Scientist: The target is macrophage migration inhibitory factor (MIF) from Oscillospiraceae: MPFLDVRTSCPVSSEQETLLKAELGKAISLIPGKSESSLMAQFTDNCRLWMGGEQDGPIAFVNVMIYGTAAQEACERFQAAVIPLLERELGAKHVYLKFEEVSRWFWN

The starting minibinder is: SPSPFSGLSADELRERIERAAEEGDQERIAALVRELARQAEGVFALAYESLLRILLERAAQIGSEEERRAFYERFVRDQFLP

Predicted structure:
Amino acid sequence: MPFLDVRTSCPVSSEQETLLKAELGKAISLIPGKSESSLMAQFTDNCRLWMGGEQDGPIAFVNVMIYGTAAQEACERFQAAVIPLLERELGAKHVYLKFEEVSRWFWN
Amino acid sequence: SPSPFSGLSADELRERIERAAEEGDQERIAALVRELARQAEGVFALAYESLLRILLERAAQIGSEEERRAFYERFVRDQFLP
């Protein structure tokens, strides 16, 4: 069960959102036991983000919440896919991506 | 113009990457991973290109040939093999 919280300082168009959602759906399979069928993603654009005391952007922050744990190598593959995707599609100048491993997760 | 590896499947490419790592052949690893990236779609192509860049950068910091060869084998196993 993964949740991707994607925050950007730039606007994200409907076309960009559709493409990013699809590519993130493919990328989540790089984490063993995760699949797009269980993926929830949220895009929050036009955020008031700062990096290094500057707003010069675009800036993106990605919180990758997963149920259970993932090996360092899987996390590295995931970031290797997603950071360049955001740079290419959004022109992101600064990207933070972190994992948050969660031991309690409930679903229907 | 196709690469010398364009007729190989992804599984055949991975097998050759494994052998190139065992031989410590960085140039051959890079050529095979670039073909793997070329055959990949979307975000997977980006992943292979980024992982290759990381491999090359880290290998450049290793002075010992023995340690560099061990690094190639671990990195390839962890990142390019199923």
């Amino acid at each position: 069960m993964p949740f991707l919280d994607v925050r950007t300082s730039c606007p994200v168009s409907s076309e960009q959102e559709t493409l990013l959602k699809a590519e993130l759906g493919k990328a989540i399979s790089l984490i063993p036991g995760k699949s797009e069928s269980s993926l929830m993603a949220q895009f929050t654009d036009n955020c008031r983000l700062w990096m290094g005391g500057e707003q010069d952007g675009p800036i993106a922050f990605v919180n990758v919440m997963i149920y259970g744990t993932a090996a360092q190598e899987a996390c590295e593959r995931f970031q290797a896919a997603v950071i360049p995707l955001l740079e290419r599609e959004l022109g992101a100048k600064h990207v933070y991506l972190k994992f948050e491993e969660v031991s309690r997760w409930f679903w229907n | 113009s196709p690469s010398p590896f364009s007729g190989l499947s992804a599984d055949e490419l991975r097998e050759r990457i494994e052998r190139a790592a065992e031989e410590g052949d960085q140039e051959r690893i890079a050529a095979l991973v670039r073909e793997l990236a070329r055959q990949a779609e979307g975000v997977f192509a980006l992943a292979y290109e980024s992982l290759l860049r990381i491999l090359l950068e880290r290998a450049a910091q290793i002075g010992s040939e023995e340690e560099r060869r061990a690094f190639y084998e671990r990195f390839v196993r962890d990142q390019f093999l199923p």

All structures and binding effects here are computed, not measured.

Binder F44, in helix 3, rests against target K26 and L30. Does F44W make the binder stickier?

Colleague: No, it is predicted to be less sticky, and no reliable bound arrangement emerges. The larger indole may fit poorly where the phenyl ring sits.

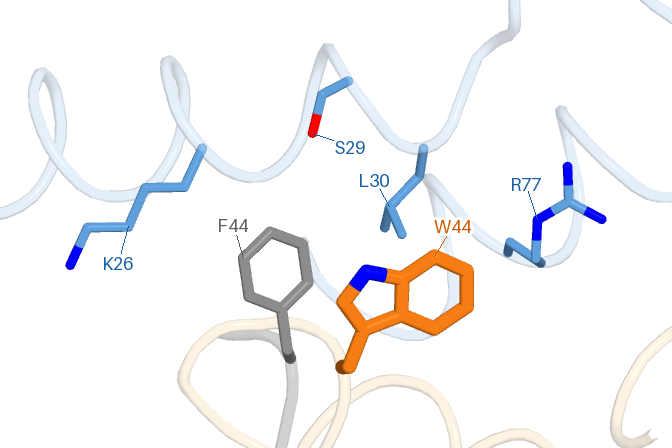
F44W near target K26, S29, L30 and R77, with the old side chain gray, the new one orange and target residues blue. These views use one predicted model apiece and draw its polar contacts as dashes; the discussion ignores those that don't recur across predictions.

Scientist: Binder D78, in helix 4, touches the similarly charged target E73 and makes a backbone hydrogen bond to target R77. Does binding go down after D78G?

Colleague: Yes, predicted binding drops sharply, and the binder's placement becomes uncertain. Glycine removes the charge repulsion, but probably loosens the helix and sacrifices side-chain packing.

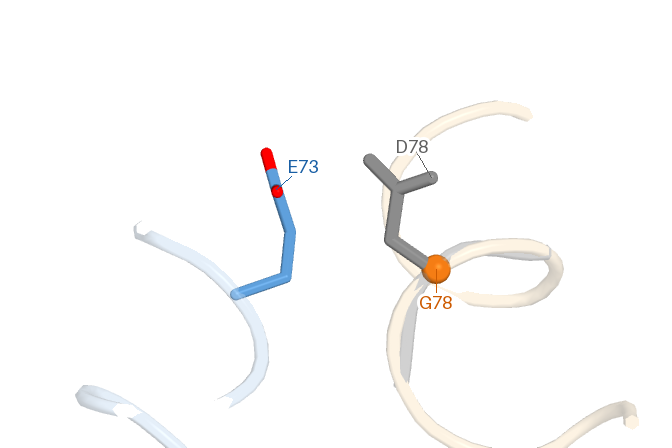
D78G laid onto the earlier design's pose, beside target E73.

Scientist: Back at binder F44, which lies against target K26 and L30, what is the verdict on F44I?

Colleague: Strongly detrimental in the prediction, with no dependable docking. A shorter, branched side chain probably cannot reproduce the flat ring's fit against the leucine and the lysine's hydrocarbon stem.

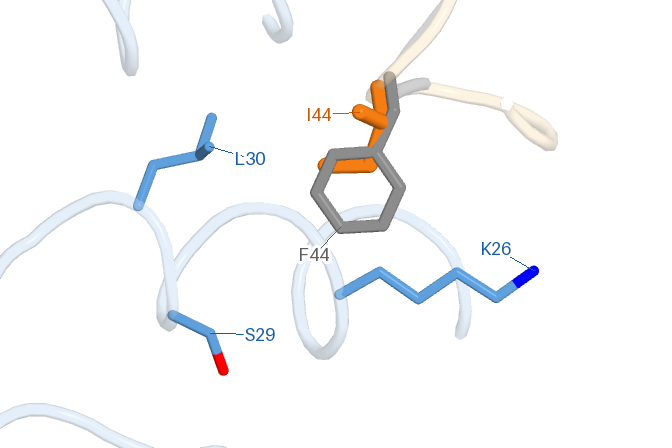
F44I with target K26, S29 and L30.

Scientist: Binder S6 sits in a loop, without lasting target contact. Imagine a mutant differing only by S6A. How would its affinity compare?

Colleague: Its predicted affinity is higher, so the S6A mutant becomes the reference. Alanine makes no lasting contact either, so the contacts do not explain the gain.

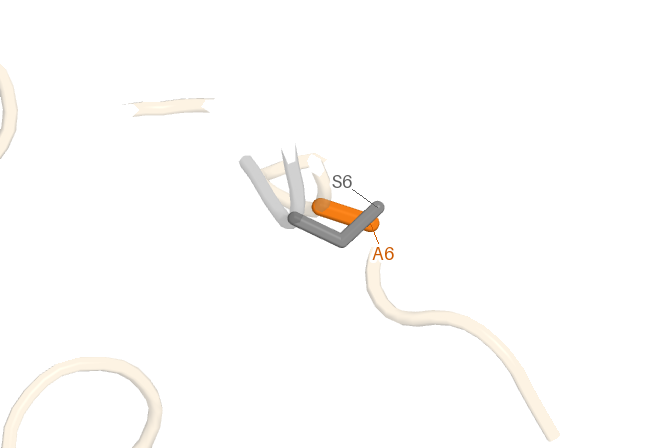
S6A, with no target residue close enough to draw.

Scientist: Binder D78 has that acidic neighbour, target E73, and its backbone bond to target R77. Could D78K boost binding?

Colleague: No, binding is expected to stay level, and the reference keeps aspartate. Lysine preserves the packing and backbone bond and adds a salt bridge to E73. The cost of taking those charges partly out of water may cancel their attraction.

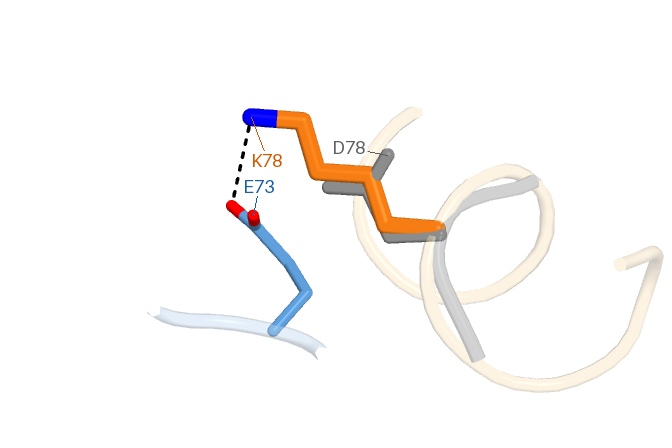
D78K beside target E73.

Scientist: Binder A47, in helix 3, touches target A81. Does A47V make the binder stickier?

Colleague: No, it is modelled as far less sticky, with no trustworthy binding geometry. Valine branches right beside the backbone, which may crowd this close approach between helices. It also favors a helix less than alanine does.

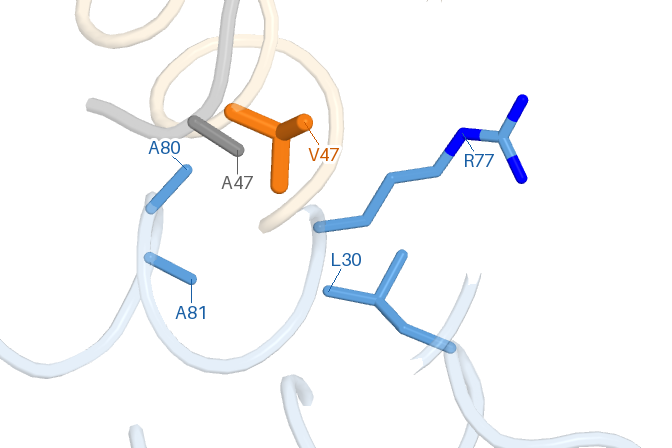
A47V among target L30, R77, A80 and A81.

Scientist: Binder Q79, in helix 4, hydrogen bonds to the backbone of target E73. After Q79W, does binding go down?

Colleague: Yes, computed binding goes down. Tryptophan lies against target E73 and E76 but loses the hydrogen bond. Its bulky ring may be poor compensation on this acidic surface.

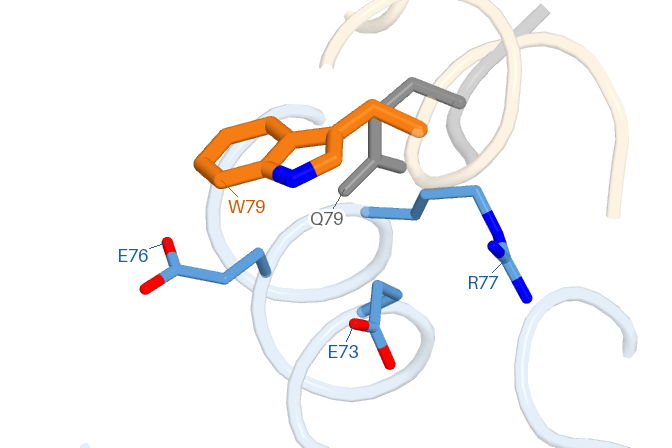
Binder Q79W with target E73, E76 and R77.

Scientist: And the verdict on Q79Y, replacing the same glutamine that bonds to target E73?

Colleague: Neutral, by prediction, so glutamine stays. Tyrosine also trades the hydrogen bond for contact with target E73 and E76. Being smaller than tryptophan and tipped with a hydroxyl, it may suit these surroundings just enough to break even.

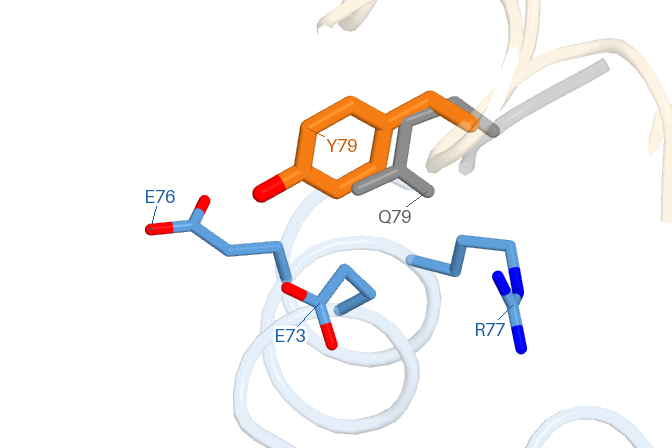
Binder Q79Y with target E73, E76 and R77.

Scientist: Binder I54, in helix 3, only grazes target E76 and target Q79. How would a mutant with I54M compare with the reference?

Colleague: It has higher predicted affinity, making S6A/I54M the reference. Methionine settles against target E76, probably because its longer, flexible chain spans a gap that isoleucine leaves.

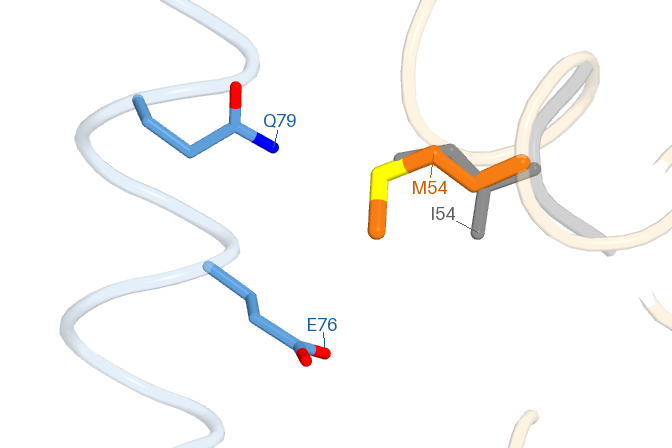
I54M with target E76 and target Q79.

Scientist: In this reference, binder Q79 touches target E73 and R77, and hydrogen bonds to target E76 and the E73 backbone. Could Q79K boost binding?

Colleague: No, it is expected to reduce binding greatly, and no convincing complex forms. Glutamine's amide can both donate and accept hydrogen bonds, whereas lysine only donates. Despite the nearby glutamates, its charge may also be repelled by target R77.

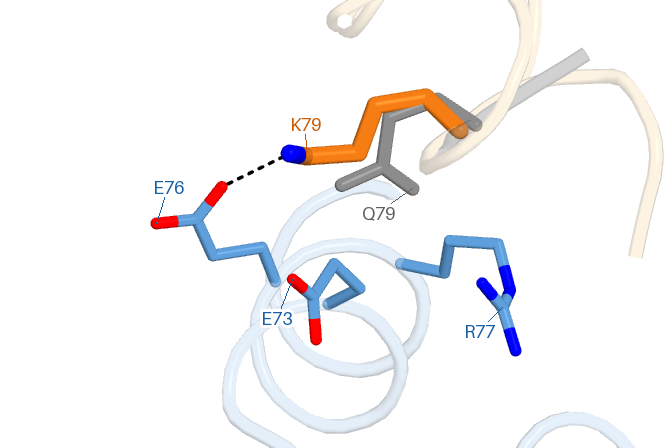
Binder Q79K with target E73, E76 and R77.

Scientist: Binder L46, in helix 3, nestles against target P84 and L85. Verdict on L46I?

Colleague: Detrimental to predicted binding. Isoleucine keeps both partners and adds target A81 and R88, while binder S50 gains a hydrogen bond to the backbone of target A80. Those additions do not explain the loss, though branching near the backbone may strain the helix.

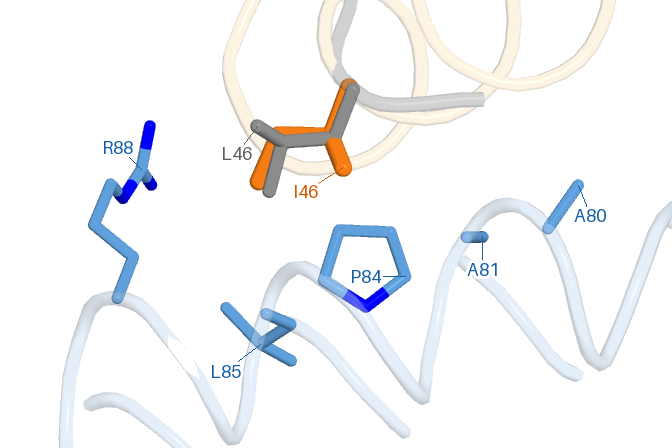
L46I with target A80, A81, P84, L85 and R88.

Scientist: Take that same leucine on target P84 and L85. Does L46P make the binder stickier?

Colleague: No, far less sticky in the prediction, and its position on the target is unresolved. Proline lacks the backbone NH needed for helical hydrogen bonding and probably distorts this part of helix 3.

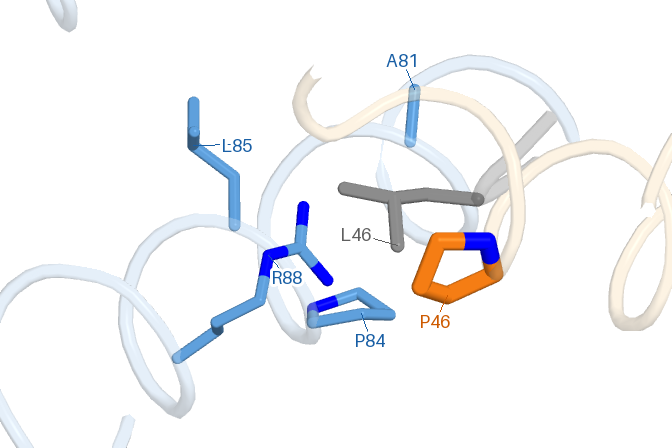
L46P with target A81, P84, L85 and R88.

Scientist: Binder S50, a turn further along, sits against target A80. Does binding fall after S50F?

Colleague: Yes, modelled binding falls steeply. Phenylalanine touches target Q79, A80 and P84, and binder A47 now reaches A80 too. The extra contacts do not account for the drop, but a large ring may keep the helices from seating comfortably.

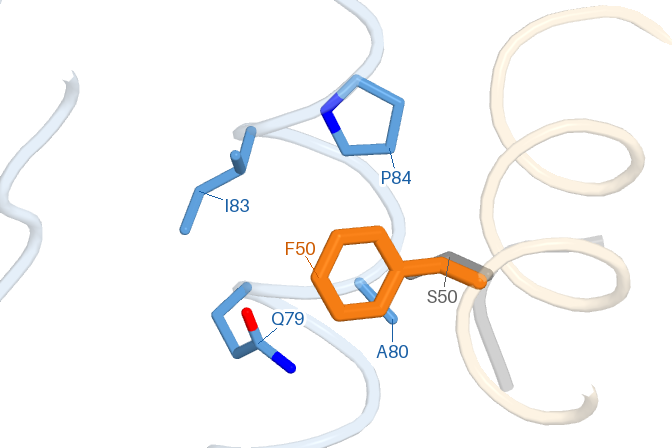
S50F with target Q79, A80, I83 and P84.

Scientist: Binder F44 still covers target K26 and L30. What is the verdict on F44E?

Colleague: Severely detrimental, as computed. Glutamate holds no persistent contact, even with K26, and binder V43 loses touch with target A81. Together with the tryptophan and isoleucine mutants, this suggests the patch needs a nonpolar group of phenylalanine's size and shape.

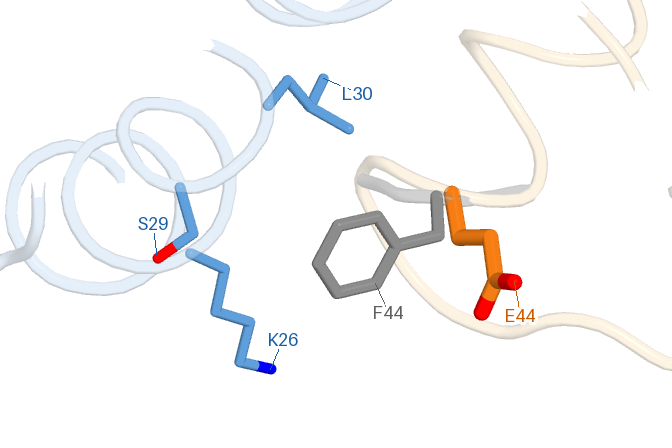
F44E with target K26, S29 and L30.

Scientist: Binder G42, in the loop before helix 3, just brushes target E23. If G42N is the only difference from the reference, how does affinity compare?

Colleague: Predicted affinity is much lower, with no well-defined bound position. Glycine may allow a backbone turn or a close approach that a residue with a side chain cannot manage here.

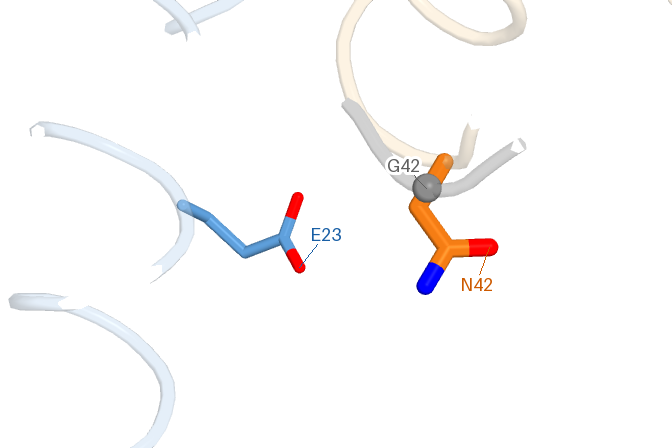
G42N beside target E23.

Scientist: Binder A47 still meets target A81. Could A47M boost binding?

Colleague: Yes, it is predicted to boost binding, and the replacement is kept. Methionine reaches target L30, R77, A80 and A81, while binder Q79 gains a hydrogen bond to R77. Unlike valine, it is slender near the backbone, which probably lets it thread into the space between the target's helices.

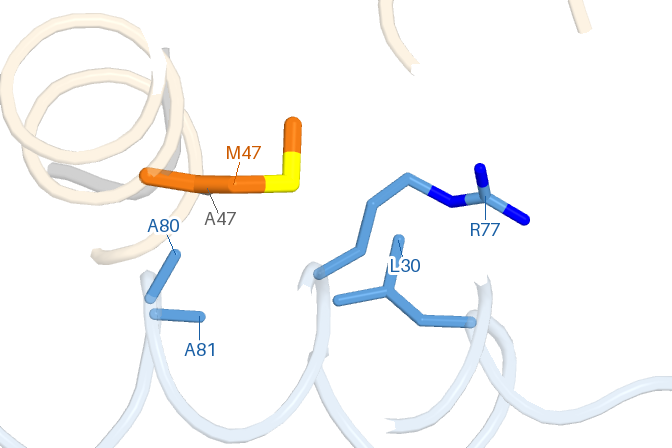
A47M among target L30, R77, A80 and A81.

Scientist: Which design is best overall?

Colleague: S6A/A47M/I54M, which has a confidently modelled interface and is predicted to bind far better than the start: SPSPFAGLSADELRERIERAAEEGDQERIAALVRELARQAEGVFALMYESLLRMLLERAAQIGSEEERRAFYERFVRDQFLP

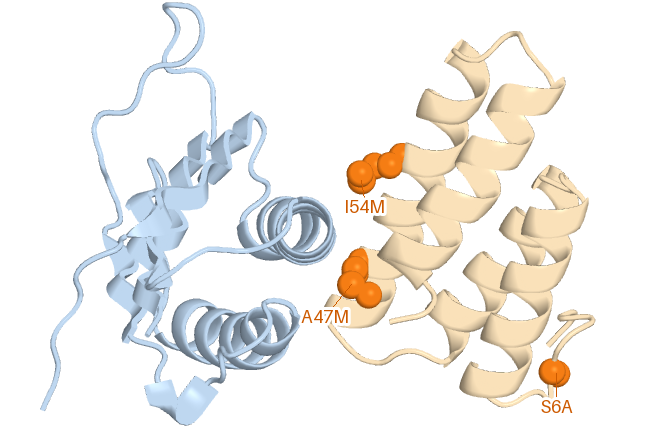
The whole final complex, with the target pale blue, the binder pale orange and side chains that differ from the start as orange spheres.

Scientist: What does this target want from a binder?

Colleague: The predictions favor a mostly nonpolar face on binder helix 3. V43 meets target E23, A81 and L85, phenylalanine at 44 covers target K26 and L30, and leucine at 46 fits target P84 and L85. Flexible methionines suit 47 and 54, while a small serine at 50 and L51 sit over target A80.

Polar contacts complete the interface. Binder R58 forms a salt bridge with target E76, binder D78 makes a backbone hydrogen bond to target R77, and binder Q79 hydrogen bonds to both. Lysine is tolerated at 78 and tyrosine at 79, without predicted gain. Away from the interface, alanine is favored at binder position 6.

In the binder, the predictions disfavor isoleucine at 44 or 46, valine at 47, tryptophan or glutamate at 44, phenylalanine at 50, and tryptophan or lysine at 79. They also favor preserving the backbone's shape, by keeping glycine in the loop at 42 and avoiding proline at 46 and glycine at 78.